Computed variants of an antibody Fv against a SiaC family phosphoprotein domain

A tyrosine close to the N-terminus of the target is the most distinctive feature of this site. It is a broad aromatic residue on a strand, with a leucine and an isoleucine on either side and two acidic residues in the loops just beyond. The target is a SiaC family regulatory phosphoprotein domain-containing protein from Cytophagales, possibly one domain of a longer chain. The binder is an antibody Fv made of a VH and a VL. Structures and binding effects alike were computed with a structure prediction model, and nothing was measured.

Target sequence: MNSLYIDKETYTPFIHFNTTNNHFQISGESSSEDSNNFYNPVLTWLDNYLANDRRSIKFDIYISYYNTHSSQVVFQILDKMNSHAMKQHVSVDVNWHVGILDVDMKEDGEDFKEDFTALKFNILETQEA

Starting Fv: VH: DVQLQESGPSLVKPSQTLSLTCSVTGDSVTRQYWSWIRKFPGNRLEYMGYVSNTGEAGYNPSLKSRISITRDTSKNQYYLDLNSVTTEDTATYYCANRSGDYWGQGTLVTVSA VL: DIVLTQSPATLSVTPGNSVSLSCRASQSVAKYLHWYQQKSHESPRLLIKYASKLMSGIPSRFSGSGSGTDFTLSINSVETEDFGMYFCQQSLFEILTFGGGTKLEIK

Here is the predicted structure of the unmutated complex.
Amino acid sequence: MNSLYIDKETYTPFIHFNTTNNHFQISGESSSEDSNNFYNPVLTWLDNYLANDRRSIKFDIYISYYNTHSSQVVFQILDKMNSHAMKQHVSVDVNWHVGILDVDMKEDGEDFKEDFTALKFNILETQEA
Amino acid sequence: DVQLQESGPSLVKPSQTLSLTCSVTGDSVTRQYWSWIRKFPGNRLEYMGYVSNTGEAGYNPSLKSRISITRDTSKNQYYLDLNSVTTEDTATYYCANRSGDYWGQGTLVTVSA
Amino acid sequence: DIVLTQSPATLSVTPGNSVSLSCRASQSVAKYLHWYQQKSHESPRLLIKYASKLMSGIPSRFSGSGSGTDFTLSINSVETEDFGMYFCQQSLFEILTFGGGTKLEIK
């Protein structure tokens, strides 16, 4: 199955789900008012991929801001990852990258970590130089 | 503005390695995904592969293990190596950013005995 | 593998007439279909991004439509500088693919 690759736009993040090494990443801002249309191919791809994949996944998330609908989609993505870890008995390592001053995104990361107990969920703080 | 310029030999013998350089100005090779594309006689375009903003590469399966794309961040350049060339590899080679906004001028490489 | 099929392969048109060029994807690429123009001895020029977004500096006689698997590039009132090759390209997947091209030529 081809790796998913979507360039960053002003209000939509960069997405690269690399099937060669099972390294998945989302990076940037997710604030589009048309977020259903943006994420539908992502969710469809992910459902199809995880139906046949049995390997561990590394998932790096660098979301600087997201609107309400995007946060609900992120929840859905993480739920699919959590189910994959349980069904396939594999490690799914989620790295939630947050700026050290971004209290709101850190709080969201802690909430996701609490919700998705089958994931190896790491909250990684970075300080801007 | 971002500018790309290909450089390298225009003639390569069969079985040799084709090596090209793309020089990037106006942006860093660490900020985007950077690609190599070639155009065959007969106007067919083929995406060859990329090097990522972190230096990882991805390749068109049709080129299998013959291709290598690398970069040098200190020179702000990225490179194409295509091994074991044949006359079928005769094409105009372009460097471009992966988004397709910026293209080099293209360089014709002929593979001939 | 994603295959993009462009039709027709060659399109002959008298300047002033309007034309449509077709690109069909072997599977859905959502909106991630782009159109390039390439004139003789030039590099490809991005005309339309994301199916319908006209790039800065491209004449408004160019337009794009479609999503999923079927896409169209339209040129209203073709001008003499419009003759050349037209390619579609998908970017939903890691390895980009191009269509075989449509040659737009003077009748």

Residues are numbered sequentially along each chain, so antibody positions may differ from standard schemes. The tyrosine is Y5. Its strand also carries L4 and I6, and H16 lies on another stretch of strand. N2, S3, D7 and E9 are in loops, while F38, P41 and W45 are on helices. In the starting model, VH Y33 (CDR-H1) lay against target Y5 and F14 and hydrogen-bonded to H16. VH R98 (CDR-H3) also rested on Y5, and VH S99 hydrogen-bonded to D7. On the VL side, K31 (CDR-L1) formed a salt bridge with E9, and Y32 touched I6. In CDR-L3, L92 covered L4 and I6, F93 met N2, and E94 bonded to S3. Each mutant below was compared with the best design up to that point, called the parent.

1. For the Fv in complex with the target, the VL Y32F + M55L + S91A mutant was predicted to be an affinity-enhancing change, and it became the new parent. Position 32 is in CDR-L1, 55 in CDR-L2 and 91 in CDR-L3. Y32 had touched only target I6, whereas F32 reached I6, F38 and P41. Residue 55 had no lasting contact before or after, and residue 91 made only marginal ones, near Y5 at first and then near Y5 and I6. Elsewhere, VL Y50 gained a hydrogen bond to E9 while VL K31 lost its salt bridge there. Losing the tyrosine hydroxyl probably suited the nonpolar surroundings of position 32, but the three replacements were not separated.

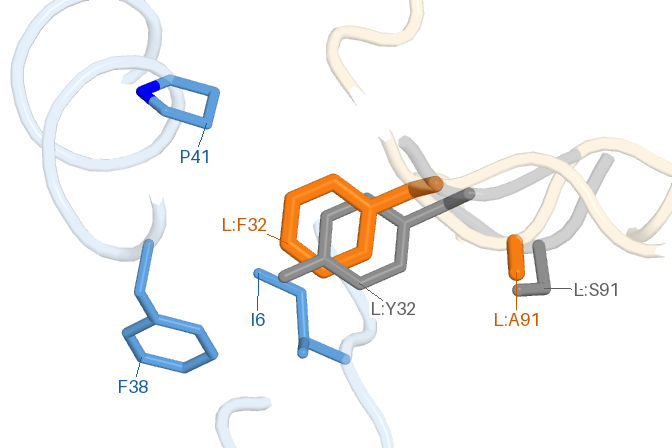
Close-up of VL Y32F and S91A with target I6, F38 and P41; the old side chains are gray, the new ones orange and the target residues blue. These views use one predicted model apiece and draw its polar contacts as dashes; only those that persist from model to model count as bonds in the text.

2. According to the prediction, the VH Y33P + E56I mutant bound the target far better than the parent, and it was carried forward. Y33, in CDR-H1, had packed against target Y5, F14 and H16 and hydrogen-bonded to H16. P33 kept only light contact with Y5 and D7. E56, in CDR-H2, had brushed N21, and I56 touched nothing consistently. The gains came from neighbors: VH Y50 now packed on Y5, VH R98 formed a salt bridge with D7, and VL E94 also reached Y5. The smaller proline may have left room for these residues around Y5, though the share owed to E56I is unknown.

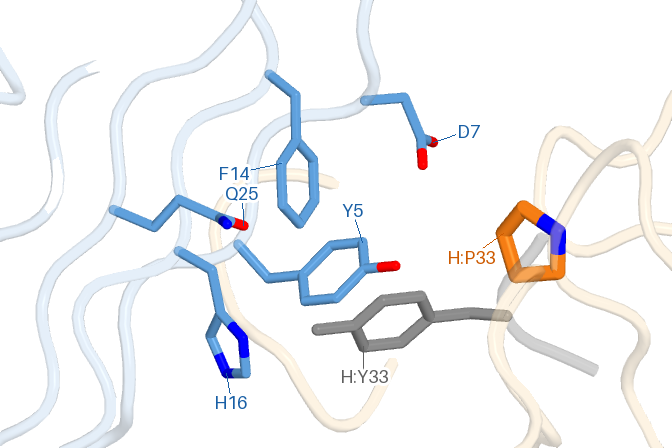
Close-up of VH Y33P with target Y5, D7, F14, H16 and Q25.

3. Predicted binding verdict for VL L92T + F93Y: worsened, by a large margin, so the parent was kept. Both positions are in CDR-L3. L92 had covered target L4 and I6 while its backbone hydrogen-bonded to Y5. T92 kept the backbone bond and the contact with I6 but lost L4. F93 had packed on N2 and L4, and Y93 held both and added W45. The smaller, more polar threonine probably gave up nonpolar contact that the extra touch on W45 did not repay. The effect of each replacement alone was not resolved.

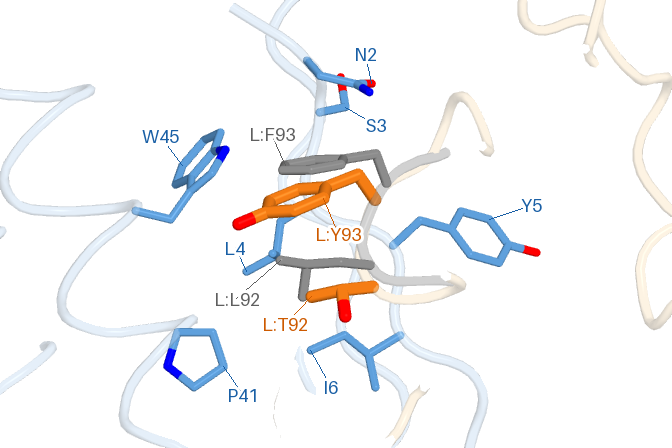
Close-up of VL F93Y and L92T with target N2, S3, L4, Y5, I6, P41 and W45.

4. For the Fv in complex with the target, the VH P33Y + VL F32Y + A91S mutant was predicted to be a strongly affinity-reducing change, and the parent stayed in place. These replacements restored the starting residues at three positions. VH Y33 packed on target Y5 again, but VH Y50 lost its hold on Y5 and VH R98 lost its salt bridge with D7. VL Y32 kept I6 and lost F38, while residue 91 stayed marginal near Y5. At E9, a salt bridge from VL K31 replaced the one from VL K49. The pattern fits the idea that a bulky residue at VH 33 competes with its neighbors for Y5, but the loss belongs to the three replacements together.

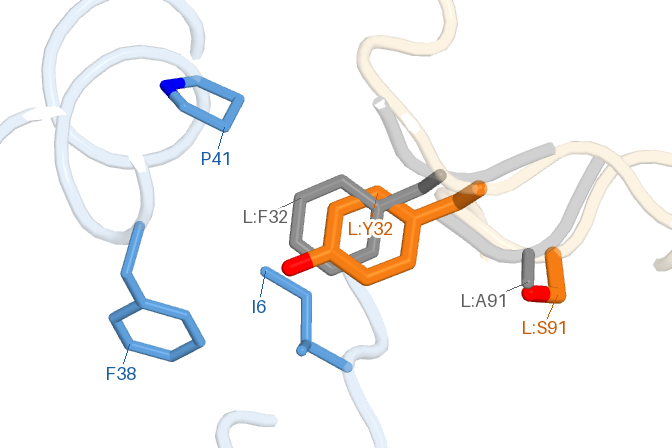
Close-up of VL F32Y and A91S with target I6, F38 and P41.

5. According to the prediction, the VL K31T + I95L mutant bound the target better than the parent and became the new one. Position 31 is in CDR-L1 and 95 in CDR-L3. In the parent, neither side chain had a lasting contact with the target, and neither T31 nor L95 gained one. The only change recorded at the interface was in VL E94, which now also packed on H16. Any influence of these replacements was therefore probably indirect, and the contacts do not fully explain the gain.

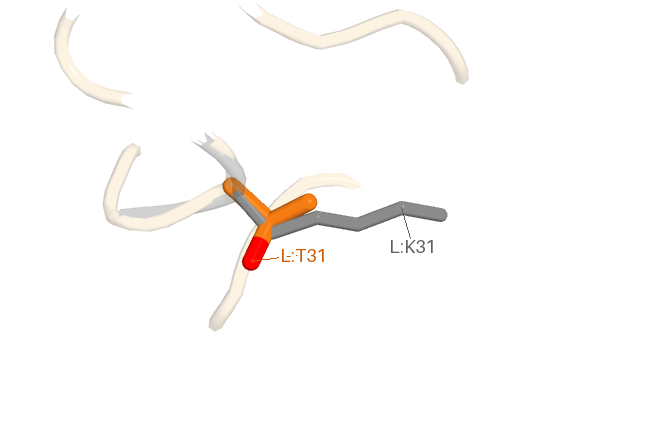
Close-up of VL K31T, with no target residue close enough to be drawn.

6. Predicted binding verdict for VL K49M + Y50F: worsened, and severely, so the parent was retained. K49 is a framework residue next to CDR-L2, and Y50 belongs to that loop. Both had served target E9, K49 through a salt bridge and Y50 through a hydrogen bond and packing. M49 only grazed E9, and F50 packed on it without the hydrogen bond. The likely reason is that a negatively charged residue lost both its charged and its polar partner at once, which leaves their separate contributions unknown.

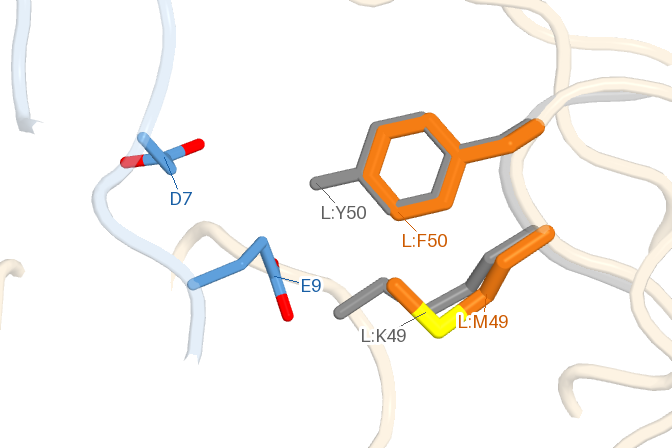
Close-up of VL Y50F and K49M with target D7 and E9.

7. For the Fv in complex with the target, the VH Y50Q + VL F32W mutant was predicted to be an affinity-reducing change, and the parent was kept. VH Y50, in CDR-H2, had packed on target Y5, and Q50 made no lasting contact. VL F32 had touched I6 and F38, and the larger W32 held both and added P41. Losing an aromatic side chain from Y5 may have outweighed the added surface at P41, although the pair was tested only together.

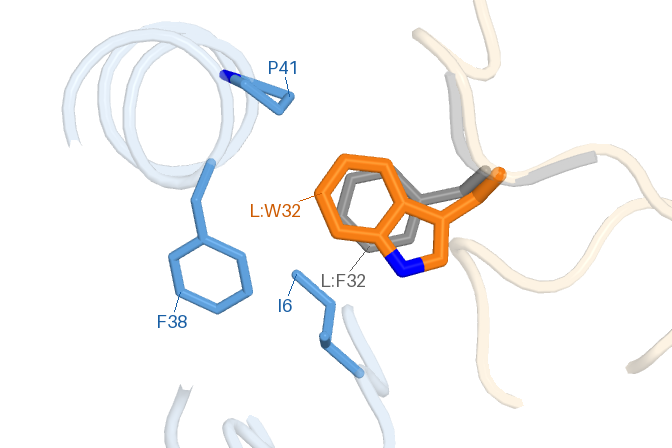
Close-up of VL F32W with target I6, F38 and P41.

8. According to the prediction, the VL F32P + F93T mutant bound the target far worse than the parent, which remained in use. F32 had packed on target I6 and F38, and F93 on N2 and L4. The model did not place this mutant reliably, so its new contacts cannot be read. Both replacements removed an aromatic ring from a largely nonpolar surface, which is a plausible cause but not one assigned to either position.

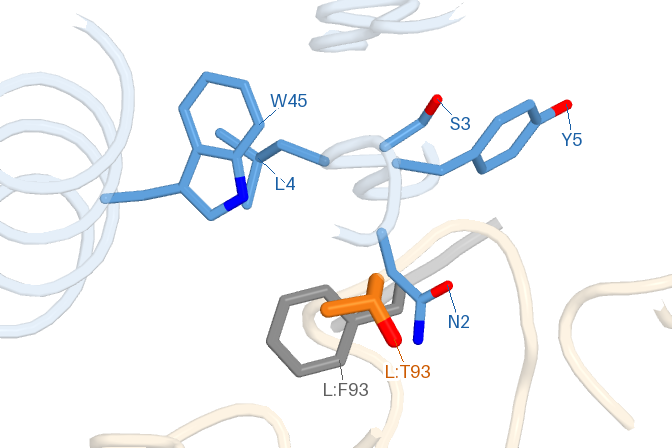
Close-up of VL F93T with target N2, S3, L4, Y5 and W45.

9. Predicted binding verdict for VL F32L + Y50M + L92S: worsened, again by a wide margin, and the parent was unchanged. In the parent, F32 covered target I6 and F38, Y50 packed on and hydrogen-bonded to E9, and L92 sat on L4 and I6 with a backbone bond to Y5. The mutant's placement was too uncertain to show what replaced these contacts. Serine is small and polar, so it would be expected to cover L4 and I6 poorly, but the other two replacements may have mattered as much.

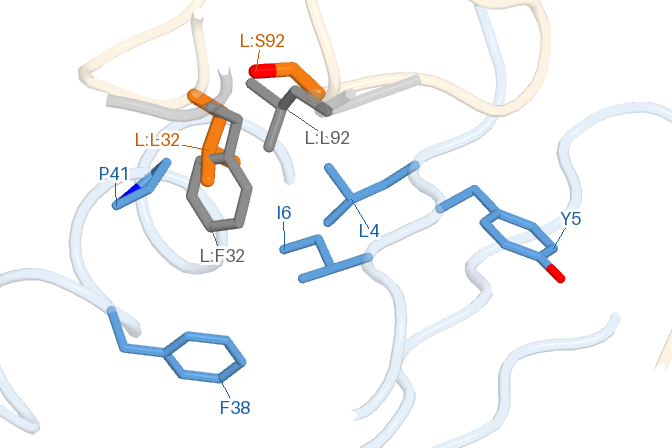
Close-up of VL L92S and F32L with target L4, Y5, I6, F38 and P41.

10. For the Fv in complex with the target, the VH Y50D + S99R mutant was predicted to be a nearly affinity-neutral change, and the parent was retained. D50 lost the packing of Y50 on target Y5. In CDR-H3, S99 had only skimmed D7, whereas R99 packed on D7, hydrogen-bonded to the backbone of K8 and formed a salt bridge with E9. VH R98 lost its own salt bridge with D7. The new positive charge near two acidic residues probably offset the contacts lost elsewhere.

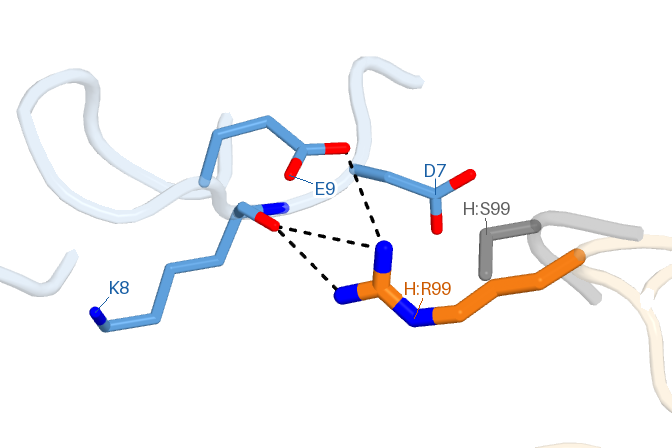
Close-up of VH S99R with target D7, K8 and E9.

11. According to the prediction, the VL L92W + F93R mutant bound the target far worse than the parent, which was kept. L92 had covered target L4 and I6 and made its backbone bond to Y5, while F93 had rested on N2 and L4. No trustworthy placement emerged for W92 or R93. A charged arginine is a poor match for nonpolar L4, which may have contributed, but the effect of the larger W92 cannot be separated from it.

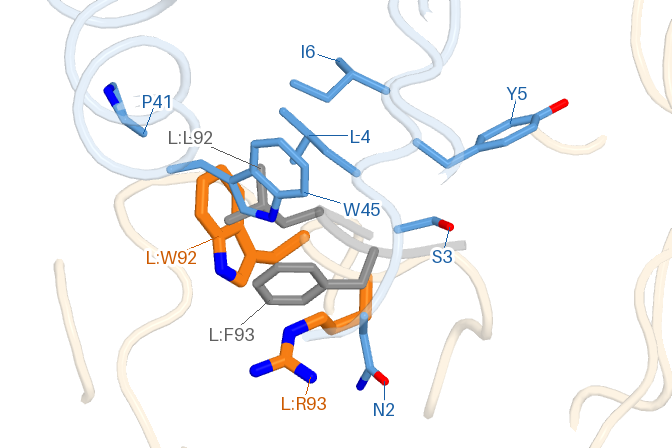
Close-up of VL L92W and F93R with target N2, S3, L4, Y5, I6, P41 and W45.

12. Predicted binding verdict for VH P33D + VL E94K: worsened, to a large degree, and the parent stayed. P33 had lightly touched target Y5 and D7. E94 had done more, with a backbone bond to S3, a hydrogen bond to H16 and packing on S3, Y5 and H16. The mutant's pose was unreliable, so the fate of these contacts is unknown. D33 would bring a negative charge near acidic D7, a likely source of repulsion, while the charge reversal at 94 remains an equally open explanation.

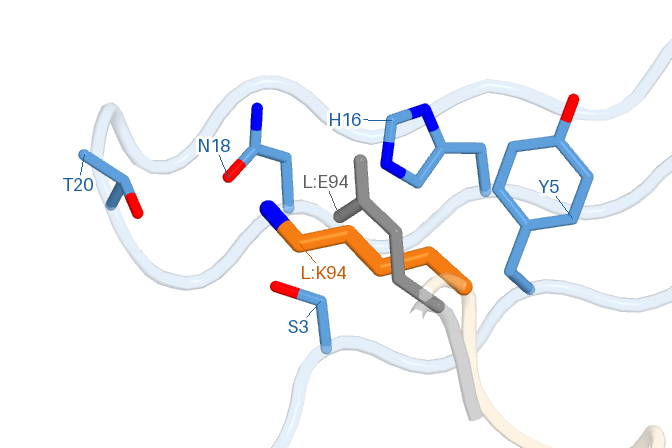
Close-up of VL E94K, laid onto the parent's pose, with target S3, Y5, H16, N18 and T20.

13. For the Fv in complex with the target, the VH Y50A + S99T + VL L92P mutant was predicted to be a strongly affinity-reducing change, and the parent was kept. A50 lost contact with target Y5, while T99 gained packing on D7. P92 preserved the backbone bond to Y5 but no longer covered L4 or I6, and VL E94 lost its packing on H16. Smaller side chains at VH 50 and VL 92 probably left nonpolar surface uncovered, with the balance between them unresolved.

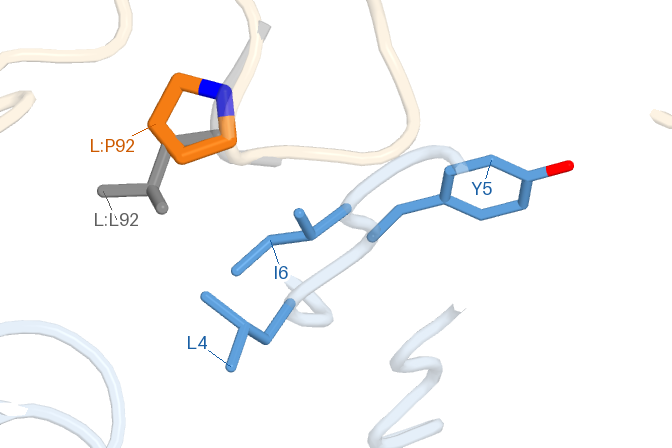
Close-up of VL L92P with target L4, Y5 and I6.

14. According to the prediction, the VH Y50S + S99D + VL L92R mutant bound the target far worse than the parent. Y50 had packed on target Y5, S99 had skimmed D7, and L92 had covered L4 and I6. The model gave no dependable pose for the replacements. D99 would place a negative charge near acidic D7, which may have been unfavorable, but any of the three could have driven the loss.

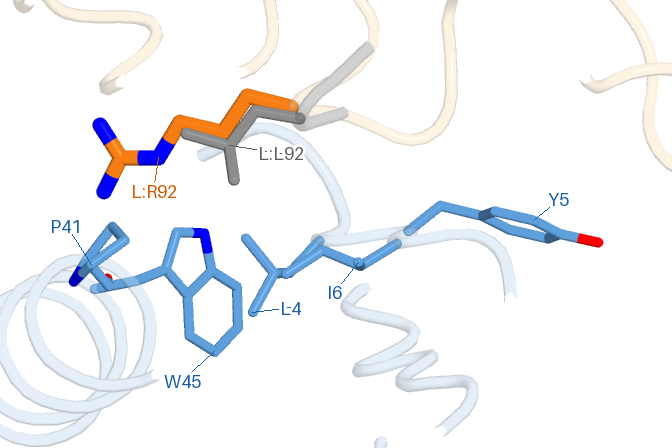
Close-up of VL L92R, laid onto the parent's pose, with target L4, Y5, I6, P41 and W45.

The best design overall was the mutant from paragraph 5. It combined VH Y33P and E56I with VL K31T, Y32F, M55L, S91A and I95L, and it was predicted to bind far better than the starting Fv.

Final Fv: VH: DVQLQESGPSLVKPSQTLSLTCSVTGDSVTRQPWSWIRKFPGNRLEYMGYVSNTGIAGYNPSLKSRISITRDTSKNQYYLDLNSVTTEDTATYYCANRSGDYWGQGTLVTVSA VL: DIVLTQSPATLSVTPGNSVSLSCRASQSVATFLHWYQQKSHESPRLLIKYASKLLSGIPSRFSGSGSGTDFTLSINSVETEDFGMYFCQQALFELLTFGGGTKLEIK

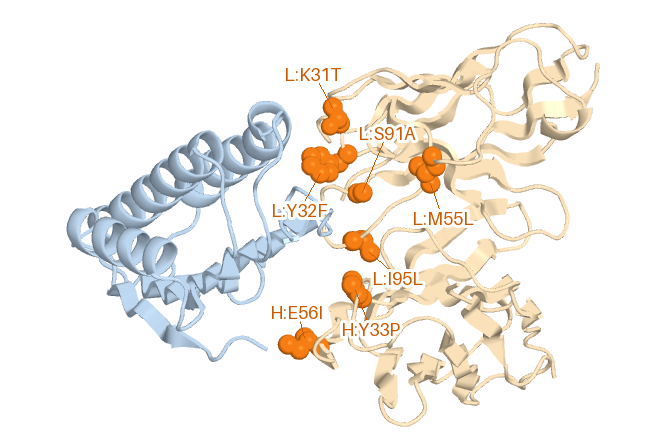
The whole final complex, with the target pale blue, the binder pale orange and the side chains that differ from the start shown as orange spheres.

Taken together, the predictions favored a binder that covers the strand around target Y5 and answers the acidic loops beside it. At VL 92, leucine suited L4 and I6, and every mutant that replaced it fared far worse, though never with that change alone. An aromatic residue was favored at VL 93, and phenylalanine at VL 32, facing I6 and F38. At E9, the predictions favored keeping VL K49 and Y50 together as charged and polar partners. VL E94 was best left in place beside S3 and H16. On the heavy chain, a compact, uncharged proline at VH 33 accompanied better use of Y5 by VH Y50 and of D7 by VH R98. An arginine at VH 99 could also engage the acidic loop, but it was tested only alongside the loss of Y50. The patterns to avoid were small or polar residues against L4 and I6, loss of the partners for E9, and added negative charge near D7. Because the replacements were always made in groups, these remain preferences of the predictions, not proven rules for single positions.